# Lab notebook: a nanobody against archaeal HypA

Target, HypA from Archaeoglobi archaeon: MHEYSVAYQIYETLKNVISEREDVKRVRKVSLEIGELTMINPEQLEFCFRAIISDDELMSSAELEIEMKKAEVECGRCGRIDEPIMGIFICPKCGGTLKISGGRDLIIKSVDLEVES

Starting binder, a nanobody: QVQLVESGGGLVQAGASLRLSCAASGSGIIFRGSVMGWYRQAPGKQRELVAAINLVDDSTNYADSVKGRFTISRDRAKNMVYLQMNSLKPEDTAVYYCNFRVDFLGRRFESWGQGTQVTVSS

Predicted structure:
């Protein structure tokens, strides 16, 4: 139920932020960026999120857009590594330790709202 | 709401080093544009920015008075932000506050820690 817990956290986070505005008619779209190293399955996350938001008057029709973000991987000796990361943090060329940046975050990039005039 | 807890303050002599830590509580979900940073307030002065780090791209910003001596960094796994303070001067004496800030959906969301005292004796 990892994706369900994450989906619920996204929902609560959005509710808290949206509740600070009194003019929101509905949420049209939520755009996420999900790092590959979070190990979150985007299809499972979307399924869970849709189930959670189904009872919310503001969010029930919201589109969820997910972009998966790769980590940037560098070996101190070999330079940038373009191969996919499969949970092994040892350089495939020399066996050295990899320096990894990015790819670990779940980011709410934007929320598209319909507001009352 | 993000809750912030500072630690690492104390009394040190000029030229010494200290590392301040700020633990952030919350879901770990980041809004684009989220920034954490350190501010300080010396007696009789207004609170001023010391250092800030963008939580999305790790870009940093420093006050001129601390460039080259202070370094802001973070540990994503522990949800921690650090301020490494080297070559401390008596002028660095202040209460140091951790800050979280994001402008999102036309609103500013901001949290402050309670502050930690740093005293630099000559």
């Amino acid at each position: 139920m990892h994706e369900y817990s994450v989906a619920y956290q996204i929902y609560e986070t959005l509710k808290n932020v949206i509740s600070e505005r009194e003019d929101v008619k509905r949420v049209r779209k939520v755009s996420l960026e999900i790092g590959e190293l979070t190990m979150i399955n985007p299809e499972q996350l979307e399924f869970c999120f849709r189930a959670i938001i189904s009872d919310d008057e503001l969010m029930s029709s919201a589109e969820l857009e997910i972009e998966m973000k790769k980590a940037e991987v560098e070996c101190g000796r070999c330079g940038r590594i373009d191969e996919p990361i499969m949970g092994i943090f040892i350089c495939p060329k020399c066996g050295g330790t990899l320096k990894i940046s990015g790819g670990r975050d779940l980011i709410i990039k934007s929320v598209d709202l319909e507001v009352e005039s | 709401q993000v809750q912030l807890v500072e630690s690492g303050g104390g009394l040190v002599q000029a030229g010494a080093s200290l590392r301040l830590s700020c633990a952030a509580s919350g879901s770990g979900i980041i809004f684009r544009g989220s920034v954490m940073g350190w501010y300080r307030q010396a007696p009789g002065k207004q609170r001023e920015l010391v250092a800030a780090i963008n939580l999305v791209d790790d870009s940093t910003n420093y006050a001129d008075s601390v460039k080259g001596r202070f370094t802001i960094s973070r540990d994503r796994a522990k949800n921690m932000v650090y301020l490494q303070m080297n070559s401390l001067k008596p002028e660095d004496t202040a209460v140091y506050y951790c800050n979280f800030r994001v402008d999102f959906l036309g609103r500013r969301f901001e949290s402050w820690g309670q502050g930690t005292q740093v005293t630099v004796s000559s």

## The site and the starting contacts

The target is the hydrogenase maturation factor HypA, a protein that helps deliver nickel to hydrogenase enzymes. Every structure and every outcome here is a computer prediction, not a measurement, and any of them may be mistaken. Residues are numbered sequentially along each chain, not by an antibody scheme.

The nanobody sits over a target helix and the strand beside it. From its first binding loop, CDR1, Ser27 and Ile29 reach the target's Gln9, and Ile29 also touches Ile10, Leu106 and Ile108. Ile30 and Arg32 pair backbone to backbone with the strand. Phe31 covers the target's Thr13, Val17 and Ile108. Val56 in CDR2 meets the target's Ile107, and Arg76 in the framework forms a salt bridge with the target's Asp105. From CDR3, Phe104, Leu105, Arg107 and Phe109 cover the target between Val17 and Arg21 and along the strand from Ile108 to Leu113. This starting design is the first reference.

## CDR1 at positions 27 and 30

Trial 1 makes the substitutions S27M + I30T. The pair is expected to hurt badly, and the reference stands. In the reference, Ser27 touches the target's Gln9, while Ile30 lies against the target's Asp105 and pairs through its backbone with the target's Leu106 and Ile108. The model settles on no reliable placement for the variant, so its new contacts are unknown. Threonine offers less hydrophobic surface than isoleucine, which may contribute, but the two changes cannot be separated.

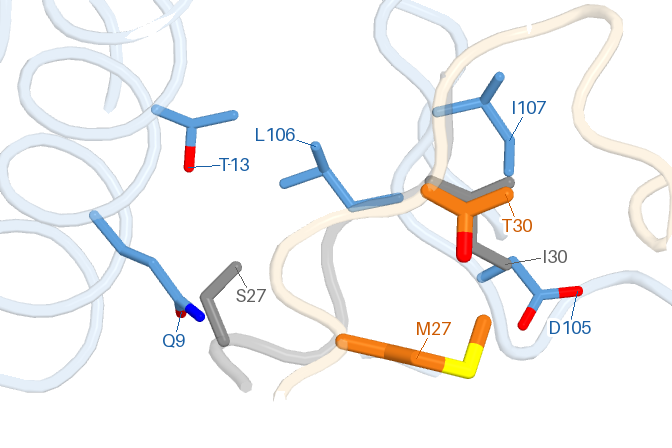
Close-up of S27M and I30T, with the old side chains gray, the new ones orange and the target's Gln9, Thr13, Asp105, Leu106 and Ile107 blue. These views use one predicted model apiece and draw its polar contacts as dashes; the text goes by what most predictions agree on, which may be fewer bonds.

## CDR3 at positions 104, 105 and 107

Trial 2 tests F104Y + L105Q. Predicted affinity decreases sharply, so neither change is kept. Phe104 rests on the target's Ile108, Ser110 and Val111. Leu105 sits among the target's Val17, Val111 and Leu113, and its backbone hydrogen-bonds to Arg21 of the target. The variant's pose is unreliable. A likely factor is glutamine's polar side chain, a poor match for those three hydrophobic neighbors, though the tyrosine could share the blame.

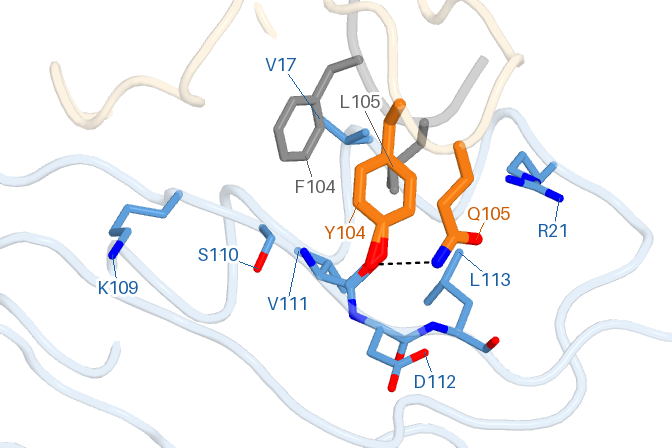
Close-up of F104Y and L105Q near the target's Val17, Arg21, Ser110, Val111 and Leu113.

Trial 3 combines L105T + R107Y. This variant is predicted to bind more weakly, and the reference is unchanged. Besides the Leu105 contacts just described, the reference has Arg107, whose side chain hydrogen-bonds to the backbone of the target's Glu20 and lies against the target's Arg21. No dependable pose shows what replaces them. Threonine is smaller and more polar than leucine, so it probably fills the hydrophobic spot less well; the share owed to R107Y is unknown.

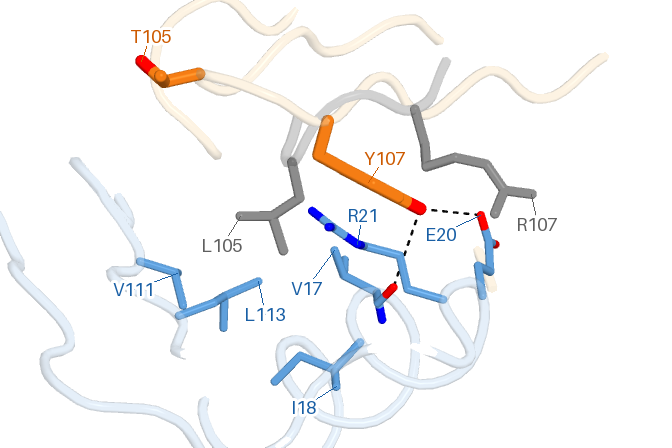
Close-up of L105T and R107Y near the target's Val17, Glu20, Arg21, Val111 and Leu113.

## CDR1 position 32 and CDR2 position 56

Trial 4 introduces R32P + V56R. The result is a large predicted loss of affinity, and the reference carries on. Arg32 pairs through its backbone with the target's Ile108 and lies along the target's Lys109; Val56 touches the target's Ile107. The new pose is not trustworthy. Proline lacks the backbone N–H that other residues have, so it may disturb the pairing with the strand. The long, charged arginine at 56 could also matter, and the trial does not separate them.

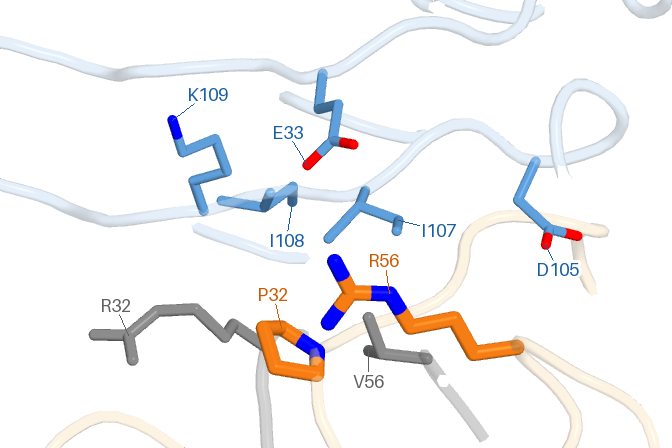
Close-up of R32P and V56R near the target's Asp105, Ile107, Ile108 and Lys109.

## Aromatic residues in CDR1 and CDR3

In trial 5 the substitutions are F31M + F104L. Together they are expected to hurt strongly, and both are dropped. Phe31 covers the target's Thr13, Val17 and Ile108, while Phe104 covers Ile108, Ser110 and Val111. How the replacements sit is unclear. Leucine is smaller than phenylalanine and may leave part of the surface under position 104 uncovered, but the methionine was changed at the same time.

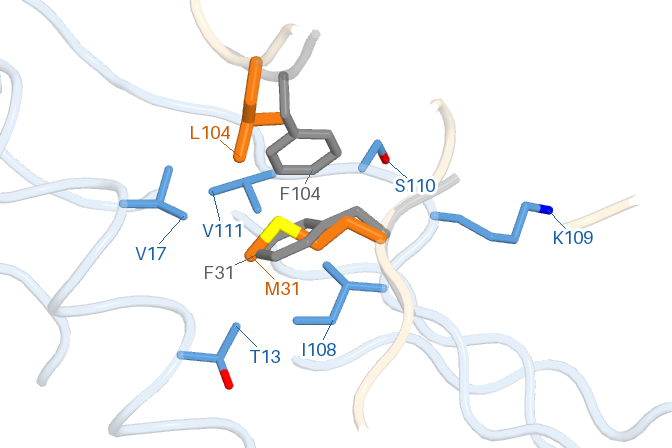
Close-up of F31M and F104L near the target's Thr13, Val17, Ile108, Ser110 and Val111.

Trial 6 pairs F31M + R32F. Predicted affinity again falls by a large margin, leaving the reference in place. Phe31 loses its known position over Thr13, Val17 and Ile108, and Arg32 its place beside the target's Lys109, with nothing reliable modelled in return. The contacts do not settle the cause: Arg32's hydrogen bond runs through its backbone, which phenylalanine also has.

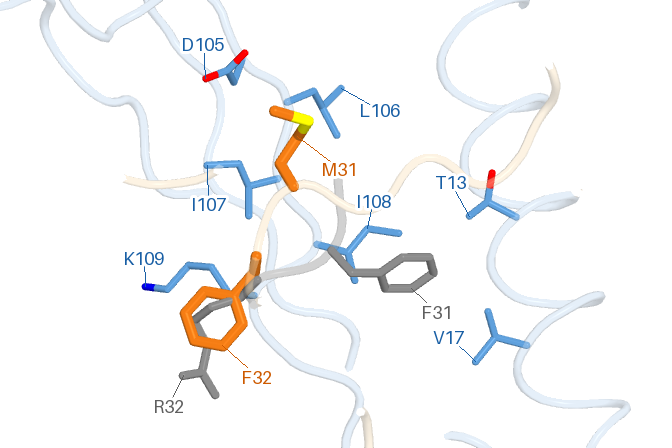
Close-up of F31M and R32F, the variant laid onto the earlier design's pose, near the target's Thr13, Val17, Ile108 and Lys109.

Trial 7 makes I29F + F109Y. The pair is predicted to bind much more weakly than the reference, which stays. Ile29 nestles among the target's Gln9, Ile10, Leu106 and Ile108; Phe109 sits against the target's Val17 and Glu20. The variant has no well-defined pose. One possibility is crowding, since phenylalanine at 29 is larger than isoleucine and sits in a loop that already holds Phe31.

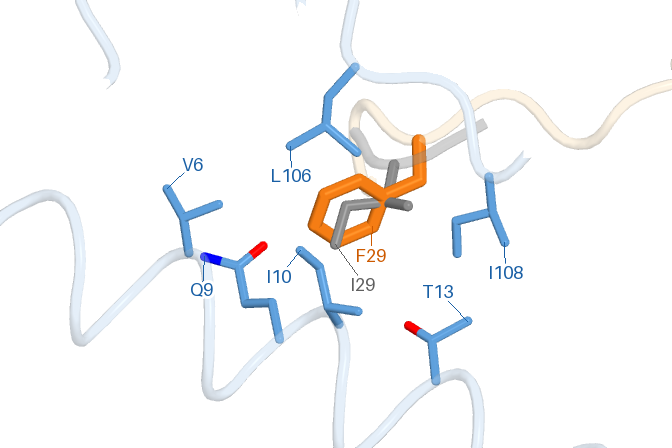
Close-up of I29F near the target's Val6, Gln9, Ile10, Thr13, Leu106 and Ile108.

## CDR1 at positions 28, 31 and 32

Trial 8 is the single substitution R32K. It is expected to help, and Lys32 enters the reference. Before and after, residue 32 pairs through its backbone with the target's Ile108 and lies along the target's Lys109. The positive charge is also kept. The listed contacts are therefore identical and do not explain the gain.

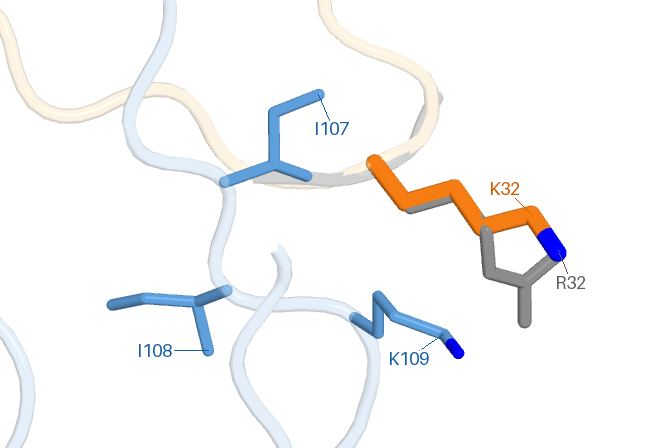
Close-up of R32K near the target's Ile107, Ile108 and Lys109.

Trial 9 adds G28P + F31I. Predicted affinity increases by a large margin, and both changes are carried forward. Gly28 only grazed the target's Leu106, whereas Pro28 rests against the target's Gln9. Ile31 keeps Thr13 but gives up Val17 and Ile108. Nearby, Ile30 gains the target's Ile107 and Phe104 gains Val17, while Ser27 loses its firm contact with Gln9. The smaller isoleucine may make room for these shifts, but the gain belongs to the pair.

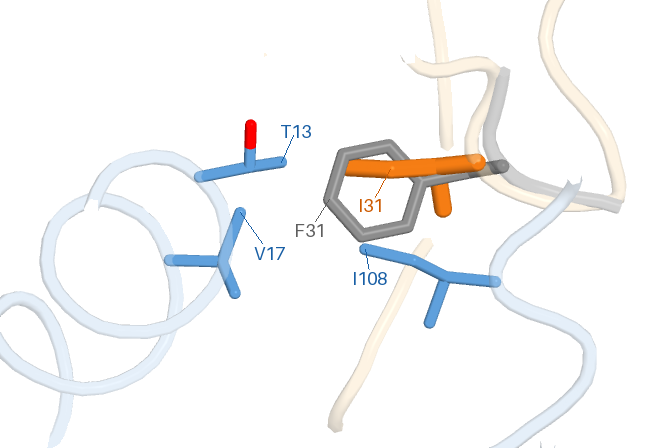
Close-up of F31I near the target's Thr13, Val17 and Ile108.

## CDR1 at positions 27 and 31

Trial 10 tries S27A + I31R. It is predicted to bind far more weakly, and the reference holds. Ser27 now makes only marginal contact with the target's Gln9 and Thr13, and Ile31 sits against Thr13. The variant's contacts cannot be read with confidence. Arginine brings a charge to a place with hydrophobic target residues close by, a plausible cost, although S27A came with it.

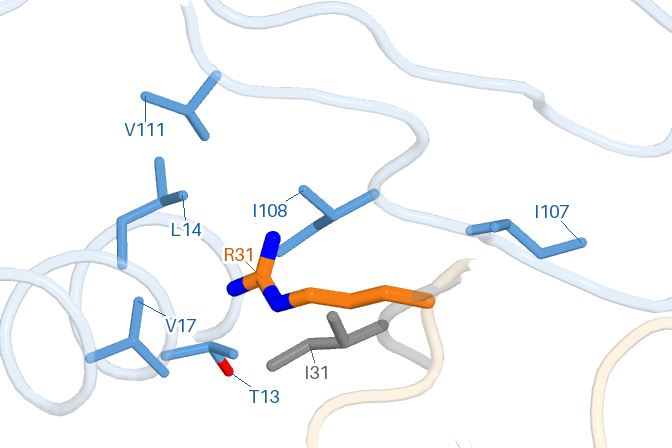
Close-up of I31R, the variant laid onto the earlier design's pose, near the target's Thr13, Leu14, Val17, Ile107, Ile108 and Val111.

Trial 11 uses S27M + I31Y. A large drop in affinity is predicted, and neither residue is adopted. The starting contacts are those of trial 10: a light touch from Ser27 and Ile31 against the target's Thr13. The model offers no firm replacement. Tyrosine is much bulkier than isoleucine and may not fit the rearranged loop, but methionine at 27 could be equally responsible.

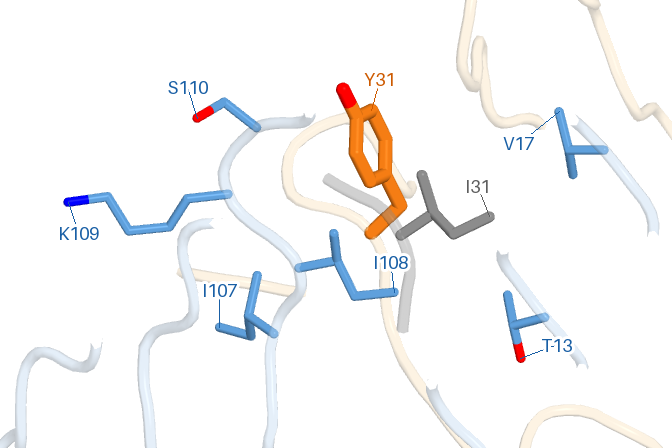
Close-up of I31Y near the target's Thr13, Val17, Ile107, Ile108 and Lys109.

Trial 12 changes one residue, S27H. It is expected to hurt, so Ser27 remains. Here the pose is clear: His27 reaches the target's Glu12 and hydrogen-bonds to the target's Asn16, while Phe104 in CDR3 loses its contact with the target's Ile108. The new polar contacts apparently do not repay that hydrophobic loss.

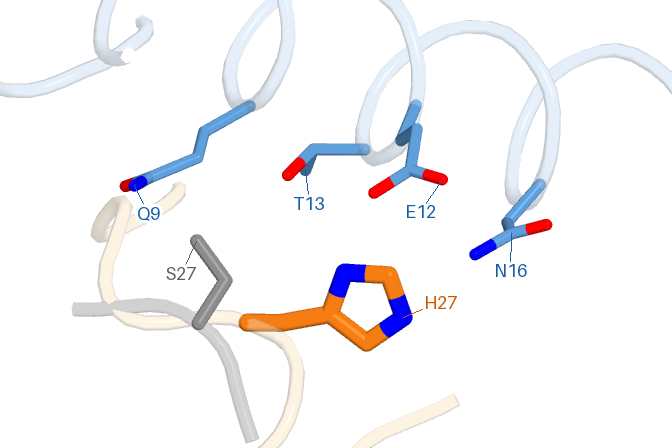
Close-up of S27H near the target's Gln9, Glu12, Thr13 and Asn16.

Trial 13 is S27Y alone. Predicted affinity decreases, and the serine is retained. Despite its size, Tyr27 merely grazes the target's Thr13, and Ile30 loses its backbone hydrogen bond with the target's Leu106. The bulky ring may push the loop slightly out of place while adding little contact of its own.

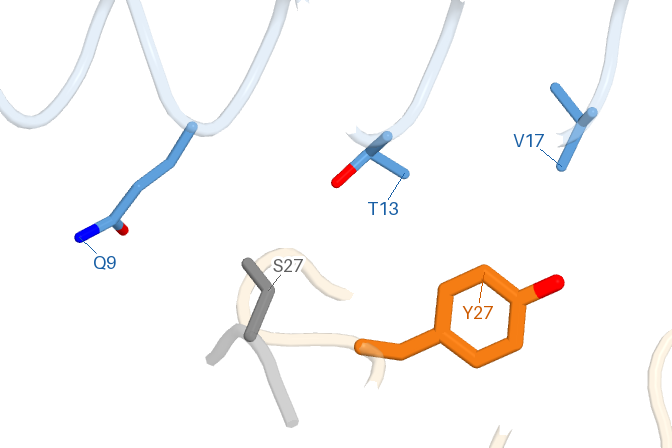
Close-up of S27Y near the target's Gln9, Thr13 and Val17.

## CDR3 at position 105

Trial 14 makes the lone substitution L105W. It is predicted to bind much more weakly, and Leu105 stays. Yet Trp105 touches more of the target: Val17, Ile18, Arg21, Val111 and Leu113, with a side-chain hydrogen bond to the backbone of Val111. Missing are Leu105's backbone hydrogen bond to Arg21 and Phe104's contact with Ile108. Tryptophan's bulk probably displaces its neighbors, at a cost its own contacts do not cover.

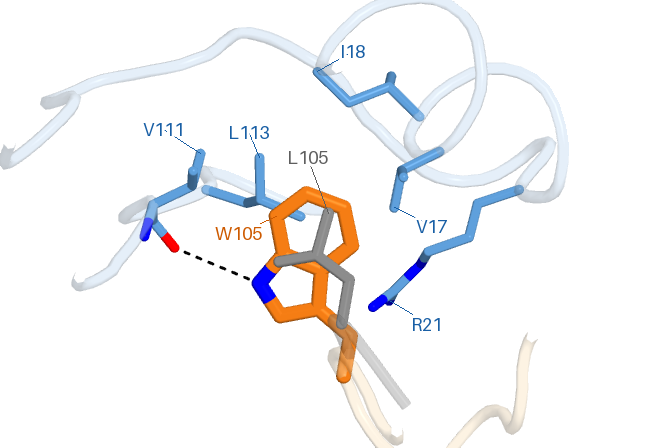
Close-up of L105W near the target's Val17, Ile18, Arg21, Val111 and Leu113.

## Positions 29, 31 and 109

Trial 15 applies I29F + F109Y to the current reference. The pair is expected to help, and it becomes part of the reference. Phe29 keeps the target's Gln9, Ile10, Leu106 and Ile108 and adds Thr13. Tyr109 stays on Val17 and hydrogen-bonds to Glu20. Phe104 gains the target's Leu14 but loses Ser110; Ile30 loses Ile107, and Ile31 loses Thr13. The same pair fails in trial 7, where residues 28, 31 and 32 differ. The smaller Ile31 may leave room for Phe29, though this is not isolated.

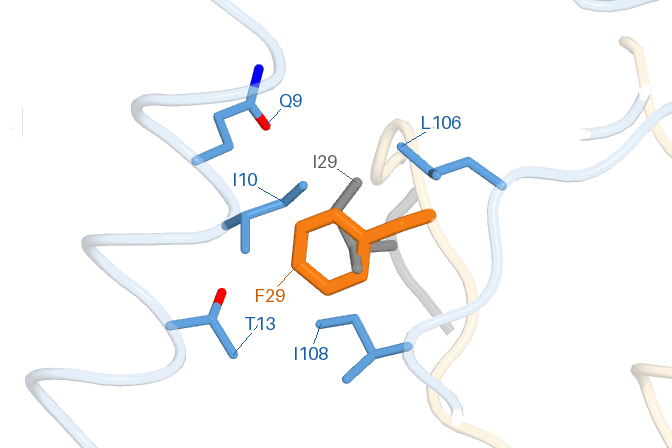
Close-up of I29F near the target's Gln9, Ile10, Thr13, Leu106 and Ile108.

Trial 16 combines F29M + I31Y. Predicted affinity drops steeply, and the reference is kept. Phe29 spans the target's Gln9, Ile10, Thr13, Leu106 and Ile108, and Ile31 now sits on Ile108. The variant's arrangement is uncertain. Swapping the larger side chain from 29 to 31 may undo the fit between them, but the contacts cannot confirm it.

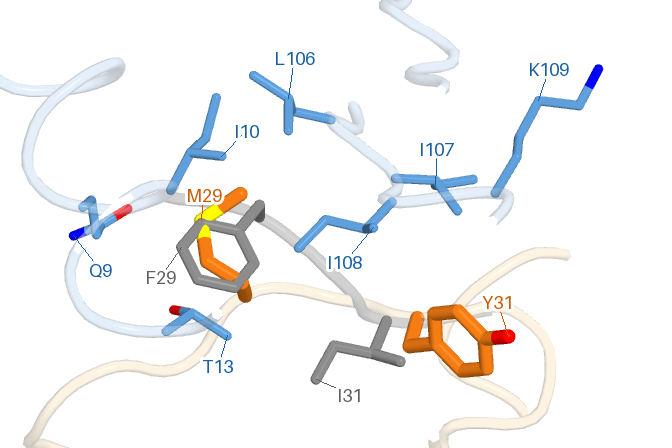
Close-up of F29M and I31Y near the target's Gln9, Ile10, Thr13, Leu106, Ile107 and Ile108.

## The edge of CDR1 at position 26

Trial 17 is G26L. Predicted affinity is about the same, and Gly26 stays. Neither glycine nor leucine holds a steady contact with the target. The only recorded shift is elsewhere, where the binder's Arg76 comes against the target's Arg104. With the new side chain off the interface, little change is unsurprising.

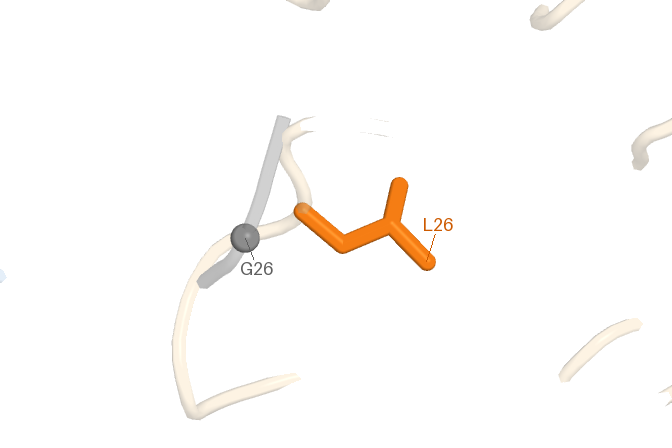
Close-up of G26L, with no target residue close enough to be drawn.

## CDR3 at positions 104 and 107

Trial 18 tests F104I + R107N. The pair is expected to hurt severely, and it is set aside. Phe104 covers the target's Leu14, Val17, Ile108 and Val111, and Arg107 forms a salt bridge with Glu20. The variant's pose is unreliable. Asparagine has no charge with which to keep that salt bridge, and isoleucine is smaller than phenylalanine; either could weigh on the result.

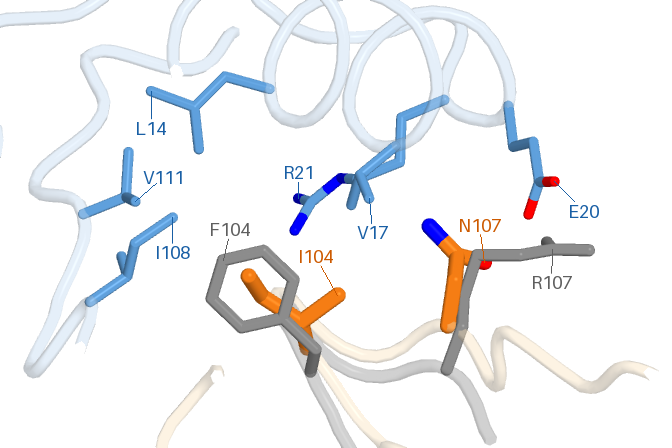
Close-up of F104I and R107N near the target's Leu14, Val17, Glu20, Ile108 and Val111.

Trial 19 changes only F104N. It too is predicted to bind far more weakly, and Phe104 remains. This time the loss belongs to position 104 alone. No firm contacts are modelled for Asn104, but a small polar side chain is a poor substitute for an aromatic ring among the target's Leu14, Val17, Ile108 and Val111.

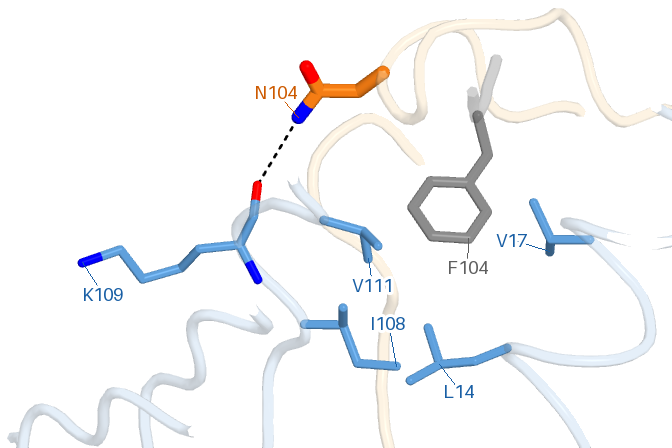
Close-up of F104N near the target's Leu14, Val17, Ile108 and Val111.

## The final binder and what the target wants

The best design is the reference from trial 15, which differs from the start by G28P, I29F, F31I, R32K and F109Y. It is predicted to bind much more tightly than the starting nanobody.

Final binder: QVQLVESGGGLVQAGASLRLSCAASGSPFIIKGSVMGWYRQAPGKQRELVAAINLVDDSTNYADSVKGRFTISRDRAKNMVYLQMNSLKPEDTAVYYCNFRVDFLGRRYESWGQGTQVTVSS

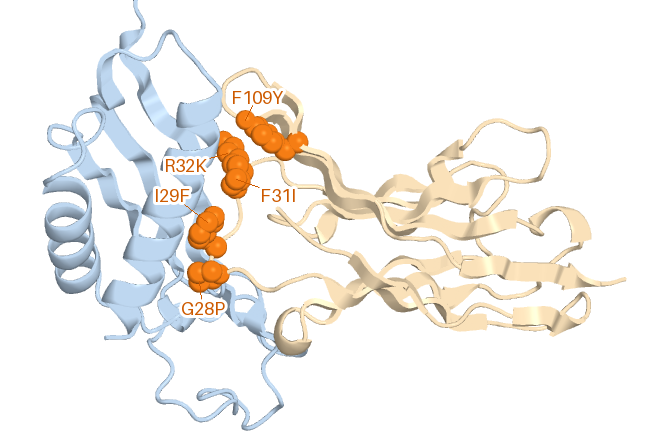
The whole final complex, target pale blue and binder pale orange, with the side chains that differ from the start as orange spheres.

The predictions favor a hydrophobic core built from CDR1 and CDR3. Position 104 needs phenylalanine: asparagine alone is costly, and tyrosine, leucine and isoleucine all fail in pairs. Position 105 favors leucine, because tryptophan alone hurts even while touching more of the target, and the polar replacements fail in company. A larger contact count is no guarantee.

In CDR1, fit depends on neighbors. Phenylalanine at 29 is favored alongside Pro28, Ile31 and Lys32, but not in the starting loop. Isoleucine suits 31 in the successful combination; arginine, tyrosine and methionine there appear only in losing pairs. Serine at 27 is best left alone, since histidine and tyrosine each hurt by themselves. Lysine at 32 is a supported gain without a visible cause, and proline there is a risk.

Around the target's Glu20, the favored pattern is Arg107 for charge and Tyr109 for a hydrogen bond, although neither was tested alone. Val56 and Arg76 also touch the target, but V56R was tried only in a pair and Arg76 was never changed, so their importance remains open. Position 26 offers little to gain.